Interviewer: The target is a helix-turn-helix domain-containing protein from Streptomyces: MPLRTNGGAVRERRLLKGLTIAEFARHAEYSANHVSQIELGHENGGLGFLRAAAEILDCSIEDITEGVVPRRSPSEASTASASTDAA

The starting design is an 87-residue minibinder: SLPLSEEEARAFLERFIRRYLREDREVVRELLGRGASLESVVEMGASGLYYEIAYKEPEAYPSVPRYVSPSSALEIIRRILREVLAE

The predicted pose of the binder on its target:
Amino acid sequence: MPLRTNGGAVRERRLLKGLTIAEFARHAEYSANHVSQIELGHENGGLGFLRAAAEILDCSIEDITEGVVPRRSPSEASTASASTDAA
Amino acid sequence: SLPLSEEEARAFLERFIRRYLREDREVVRELLGRGASLESVVEMGASGLYYEIAYKEPEAYPSVPRYVSPSSALEIIRRILREVLAE
């Protein structure tokens, strides 16, 4: 799994703090549309987003990230067989 | 909005990225200390970059994506991140 912001965790913690997307975005210095896209998983948040969100939501970077360690070596791509089974 | 020249857009982007990565140095070190690869952190640094420029520096935004491709931005981030971490 690649390193990315956990948008669902961000949304849940924002709602628990009683912040609207607009309020959170203003404090984090991001547009509300960008925050919405991150929460929905349509965009990955960046390093600055993680820093700001952790401060505003009073949580750790780990709480709002996923894929901190790569699951697999990048060197192996499974070759999907296009050949037919012996029938 | 007023366009920057290509030279101005590149100079702006490098300064923006350097400031941004310096502010996020602790997050970067935390992610690396937890086992994230340098390249995954570079990709995270590129995430949402142009949305952030559009919000924080709207005068520069139209010129930057015009003159700097996503792959060029990744190379700039990789170079500057190494410089910032060496500080």

How does it sit?

Designer: All structures and binding effects here are computed predictions, not measurements. Two binder helices meet the target. V27, V28, L31, V41 and M44 cover a hydrophobic patch formed by target L3, L47, L50 and I61. Around it, binder E23 and D24 form salt bridges with target R51, and binder R34 with target E62. Further along helix 2, Y51, E52 and Y55 reach the region around target Y30 and H34. This design is our reference until a candidate beats it.

Interviewer: Is A36K an improvement or a regression for binding?

Designer: Neither; it is predicted to perform on par. The loop alanine only grazes target L3 and V68, while lysine rests against both and hydrogen-bonds to the target's G67 backbone. Binder R34 and K56 lose some packing, perhaps offsetting that.

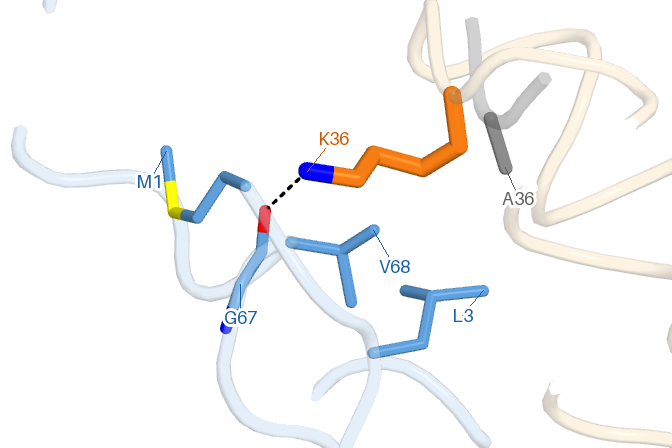
A36K beside target M1, L3, G67 and V68, with the old side chain gray, the new one orange and target residues blue. Dashes in these pictures mark polar contacts in a single prediction; only those that persist from model to model count as bonds in the text.

Interviewer: Good or bad for binding: R34P with E52D?

Designer: Very bad, by prediction. In the reference, R34 pairs with target E62, and E52 hydrogen-bonds to target Y30. The candidate cannot be placed reliably, so I can only infer that proline disturbs helix 1 or the shorter aspartate loses reach.

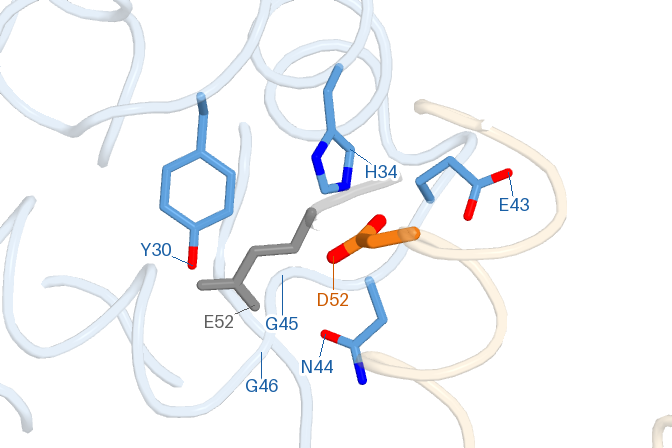
E52D, laid onto the reference pose, with target Y30, H34 and E43 through G46.

Interviewer: In your view, is L31F with R34N a gain or a loss?

Designer: A predicted loss, with no dependable pose to explain it. Phenylalanine may crowd the space leucine fills against target L3 and I61, and neutral asparagine cannot keep the salt bridge to target E62.

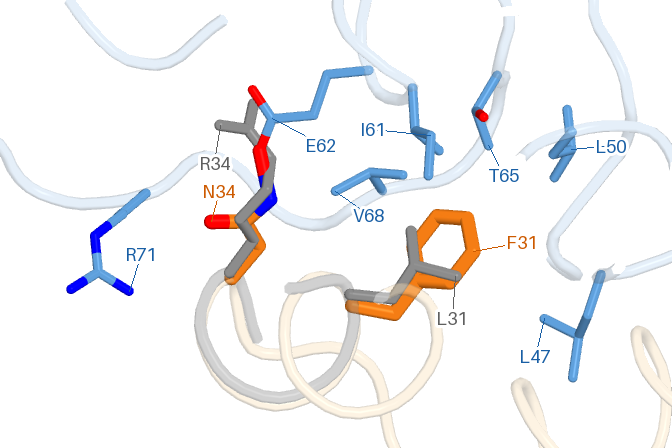
L31F and R34N near target L47, L50, I61, E62 and V68.

Interviewer: Does R34G with M44H improve binding?

Designer: No, modelled binding is worse, and the pose is uncertain. M44 normally nestles among target L3, R4, G46, L47 and L50, a largely nonpolar site that may not suit histidine. Glycine also removes R34's salt bridge and could loosen the helix.

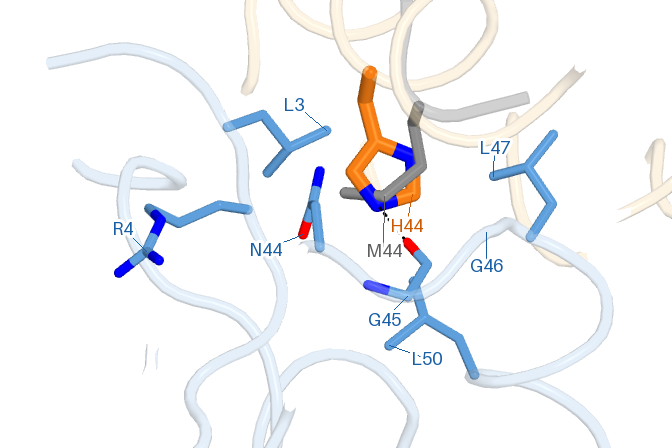
M44H among target L3, R4, G46, L47 and L50.

Interviewer: Does binding rise after E23N and V28F?

Designer: No, it is predicted to fall sharply. Asparagine gives up the charge that pairs with target R51, and phenylalanine may be too bulky where valine meets target L47. Without a trustworthy pose, the cause stays open.

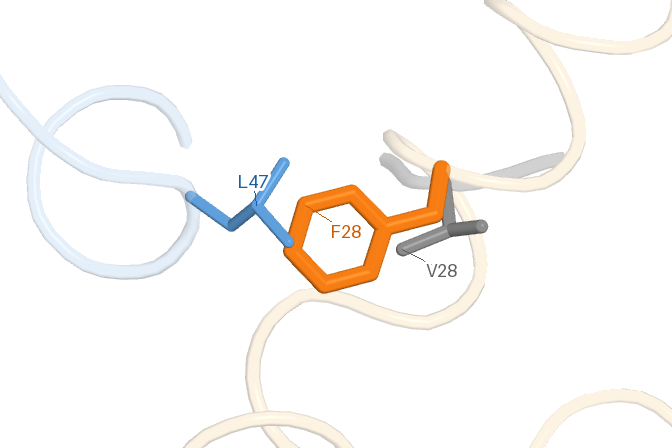
V28F, laid onto the reference pose, beside target L47.

Interviewer: If the binder carried L21I and E30L, would binding get stronger?

Designer: No, it is expected to stay about the same. Position 21 still just brushes target L47, and leucine at 30 leans on target I61 as glutamate does. Small shifts elsewhere, including loss of binder E23's salt bridge, bring no net benefit.

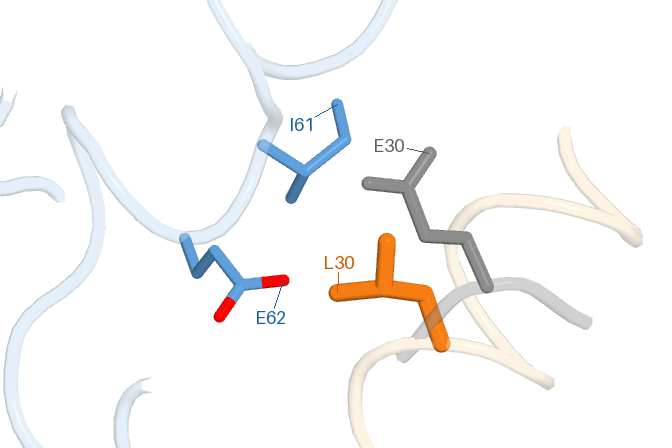
E30L beside target I61 and E62.

Interviewer: Is A11E with Y55F an improvement or a regression?

Designer: Neither, in the predictions. Position 11 has no lasting target contact, and phenylalanine keeps tyrosine's packing against target E29, Y30 and S31, suggesting the hydroxyl is dispensable.

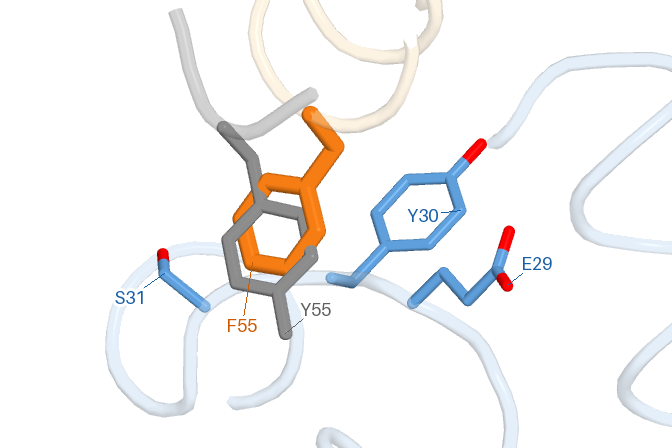
Y55F beside target E29, Y30 and S31.

Interviewer: Good or bad: E23R with S40Q?

Designer: Good for predicted binding, and this becomes the reference. Glutamine keeps serine's contact with target L3 and reaches further, hydrogen-bonding to the backbone of target M1 and G67. Arginine lies against target R51, replacing a salt bridge with neighbouring like charges. Glutamine looks the likelier help, but no candidate separates them.

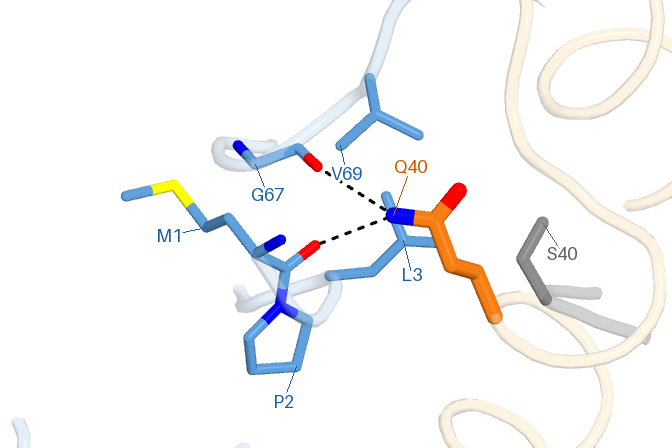
S40Q with target M1, P2, L3, G67 and V69.

Interviewer: Is R34M a gain or a loss?

Designer: A predicted gain, so it carries forward. Methionine trades the salt bridge to target E62 for packing against target E62, T65 and V68. A flexible, nonpolar side chain seems to suit this edge of the patch better than a charge.

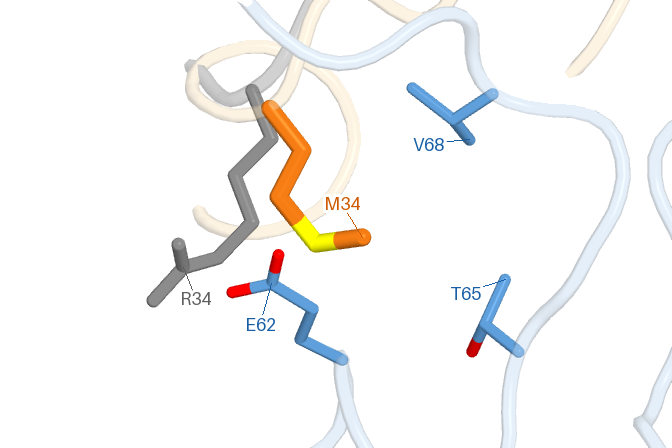
R34M beside target E62, T65 and V68.

Interviewer: Does R23F with L31I improve binding?

Designer: No, computed binding is far worse. Position 23 loses its backbone hydrogen bond to target R51 and meets target L47 instead. Leucine at 31 touches target L3, I61 and T65, but isoleucine retains only I61, perhaps because it branches nearer the backbone. Binder D24 and V27 lose contacts too.

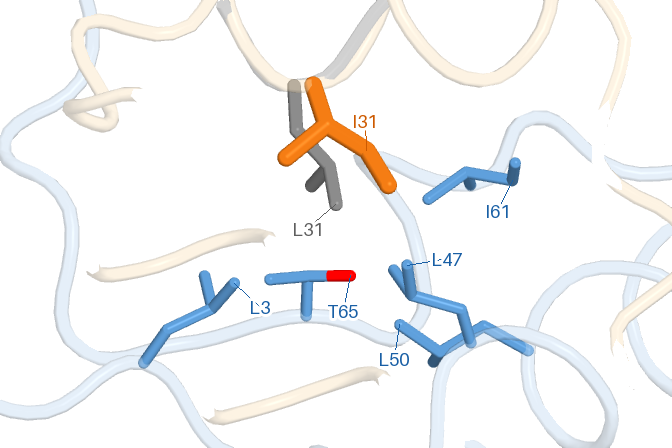
L31I with target L3, L47, L50, I61 and T65.

Interviewer: Does binding rise after V41L and K56G?

Designer: No, the prediction has it falling. Valine sits against target L47, whereas leucine merely skims target L3. K56 has little contact to lose, though glycine might destabilize helix 2.

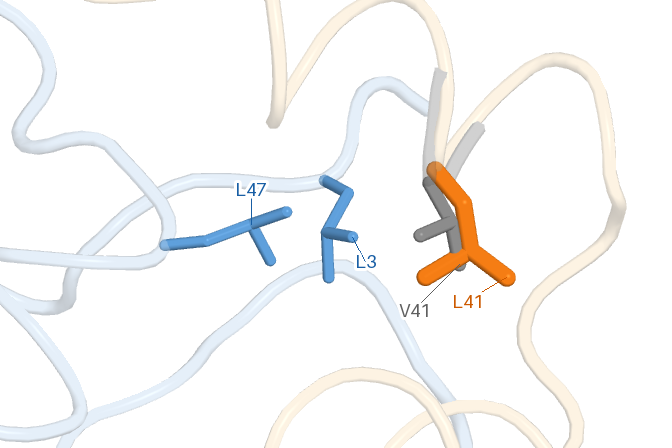
V41L near target L3 and L47.

Interviewer: Would binding get stronger with G48D and Y51H?

Designer: Yes, it is predicted to, and both join the reference. Glycine hardly reaches the target, while aspartate fits against target Y30, H34, G45 and G46 and hydrogen-bonds to that G46 backbone. Histidine keeps contact with target H34 but loses tyrosine's hydrogen bonds to target S31. Filling the gap at 48 plausibly helps, though its share isn't isolated.

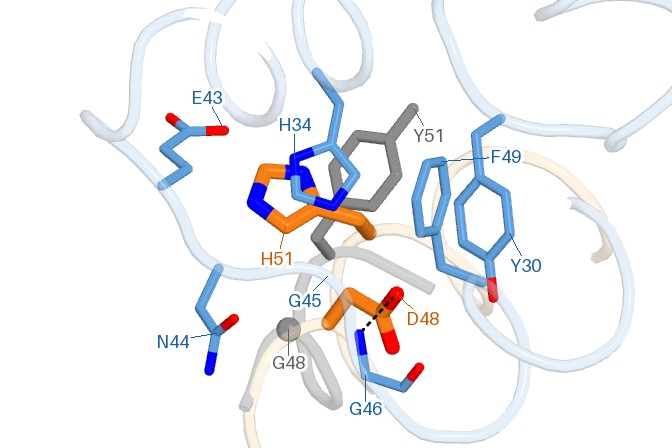
G48D and Y51H with target Y30, H34, E43 through G46, and F49.

Interviewer: Is L31K an improvement or a regression?

Designer: A large predicted regression. Leucine lies among target L3, L50 and I61; lysine only grazes target L47, and binder V27, V28 and M34 lose contacts as well. The hydrophobic patch probably cannot accommodate the charge.

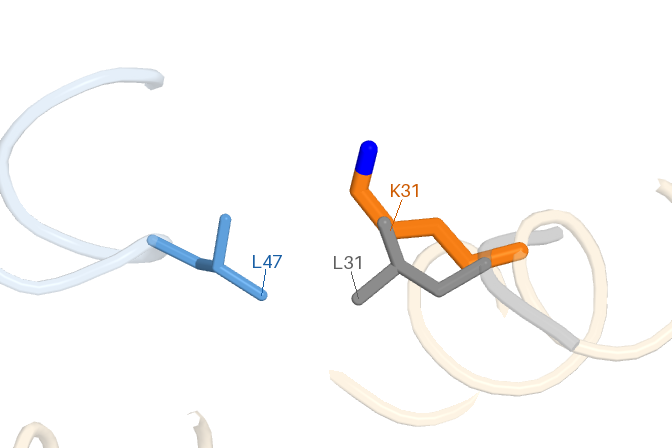
L31K near target L47, with the old binder laid onto the new pose.

Interviewer: Good or bad: R23S with D48W?

Designer: Very bad, as modelled. Serine still touches target R51. Tryptophan keeps much of aspartate's packing but not its hydrogen bond to target G46. Binder M44 parts from target L47, and binder S47 from target N44, so the big ring may be wedging helix 2 away.

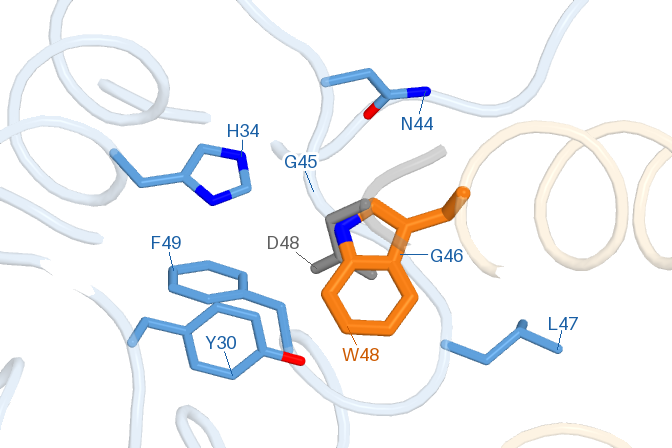
D48W with target Y30, H34, N44 through L47, and F49.

Interviewer: Do you see I17T with D24N as a gain or a loss?

Designer: A computed gain, making this the reference. Position 17 has no steady target contact either way. Asparagine stays against target L47, exchanges the salt bridge with target R51 for a hydrogen bond, and releases the target's G48 backbone, which binder Y20 picks up. Binder Y20 and V27 also settle against target L47, which may explain the pair's benefit.

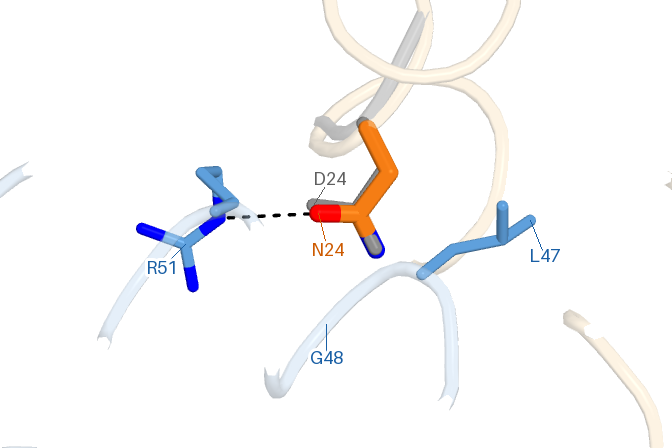
D24N with target L47, G48 and R51, the old binder laid onto the new pose.

Interviewer: Does R19W with V28A improve binding?

Designer: No, it is predicted to be roughly neutral. Position 19 stays clear of the target. Alanine gives up most of valine's contact with target L47, while binder D48 gains a hydrogen bond to that residue's backbone, possibly compensating.

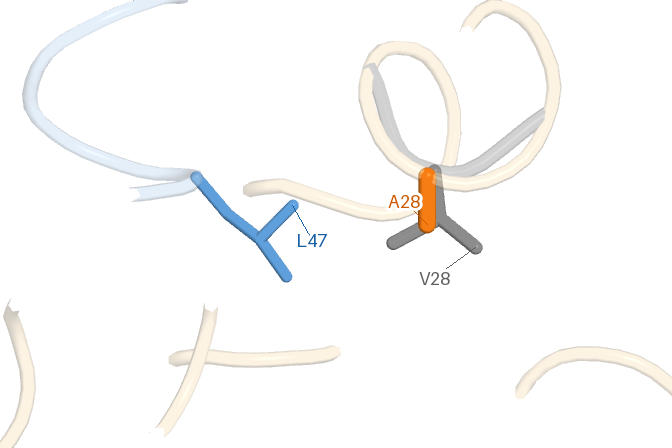
V28A beside target L47.

Interviewer: Does binding rise after E43G and E75R?

Designer: No, predicted binding stays flat. Neither binder position makes a lasting target contact, before or after.

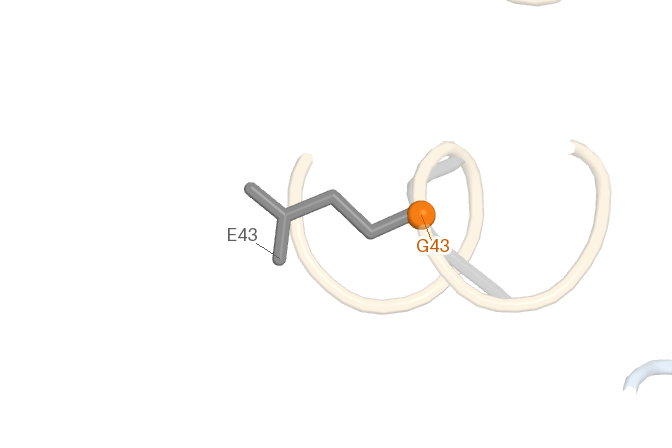
E43G, with no target residue close enough to draw.

Interviewer: If the binder carried V41F and G45Y, would binding get stronger?

Designer: No, it is expected to weaken greatly. Valine rests on target L47 and glycine scarcely reaches it. Both new rings press against it, and phenylalanine also meets target L3. Binder M44 loses its packing and backbone hydrogen bond with target L47, suggesting the added bulk displaces a closer fit.

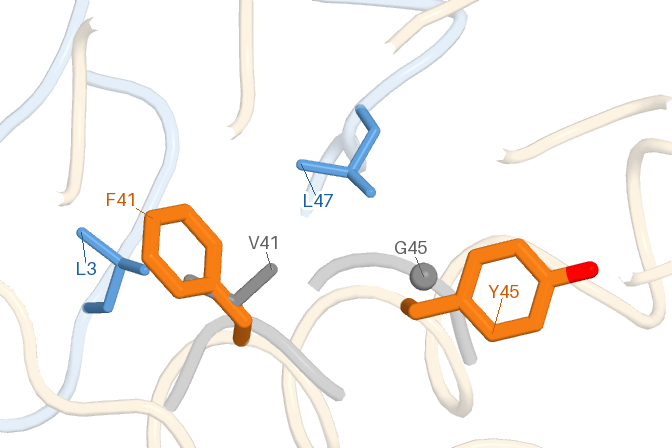
V41F and G45Y beside target L3 and L47.

Interviewer: Which design is best overall?

Designer: The one carrying I17T, E23R, D24N, R34M, S40Q, G48D and Y51H. Its predicted binding is far better than the starting design's, and its interface is modelled with confidence: SLPLSEEEARAFLERFTRRYLRRNREVVRELLGMGASLEQVVEMGASDLYHEIAYKEPEAYPSVPRYVSPSSALEIIRRILREVLAE

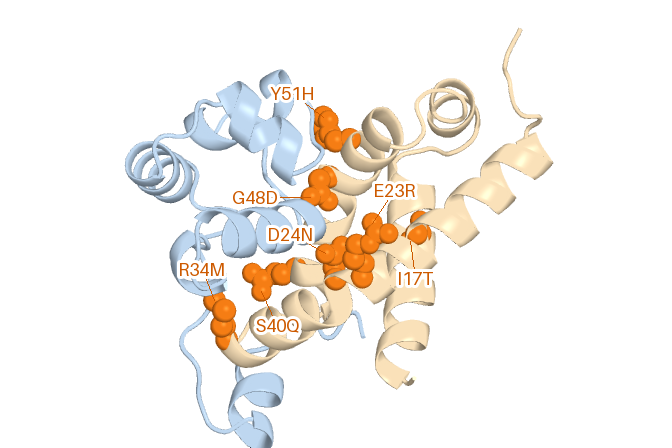
The final complex, with the target pale blue, the binder pale orange and side chains that differ from the start as orange spheres.

Interviewer: What does this target want from a binder?

Designer: The predictions favor closely fitted nonpolar side chains over target L3, L47, L50 and I61, supplied by binder V27, L31, V41 and M44, with M34 extending the cover toward target T65 and V68. Single edits support leucine over lysine at 31 and methionine over arginine at 34; the other preferences rest on paired edits or contacts.

Around that core, they favor polar groups that fit: binder Y20 and D48 hydrogen-bonding to the target backbone from G46 to F49, binder N24 bonding to target R51, and binder Q40 beside target L3. Binder H51 and an aromatic ring at 55 cover the area around target Y30. Salt bridges at binder 23, 24 and 34 appear replaceable.

They disfavor charge at binder 31 and, less certainly, a different shape there, added bulk at 28, 41 or 45, tryptophan at 48, histidine at 44, and proline or glycine at 34.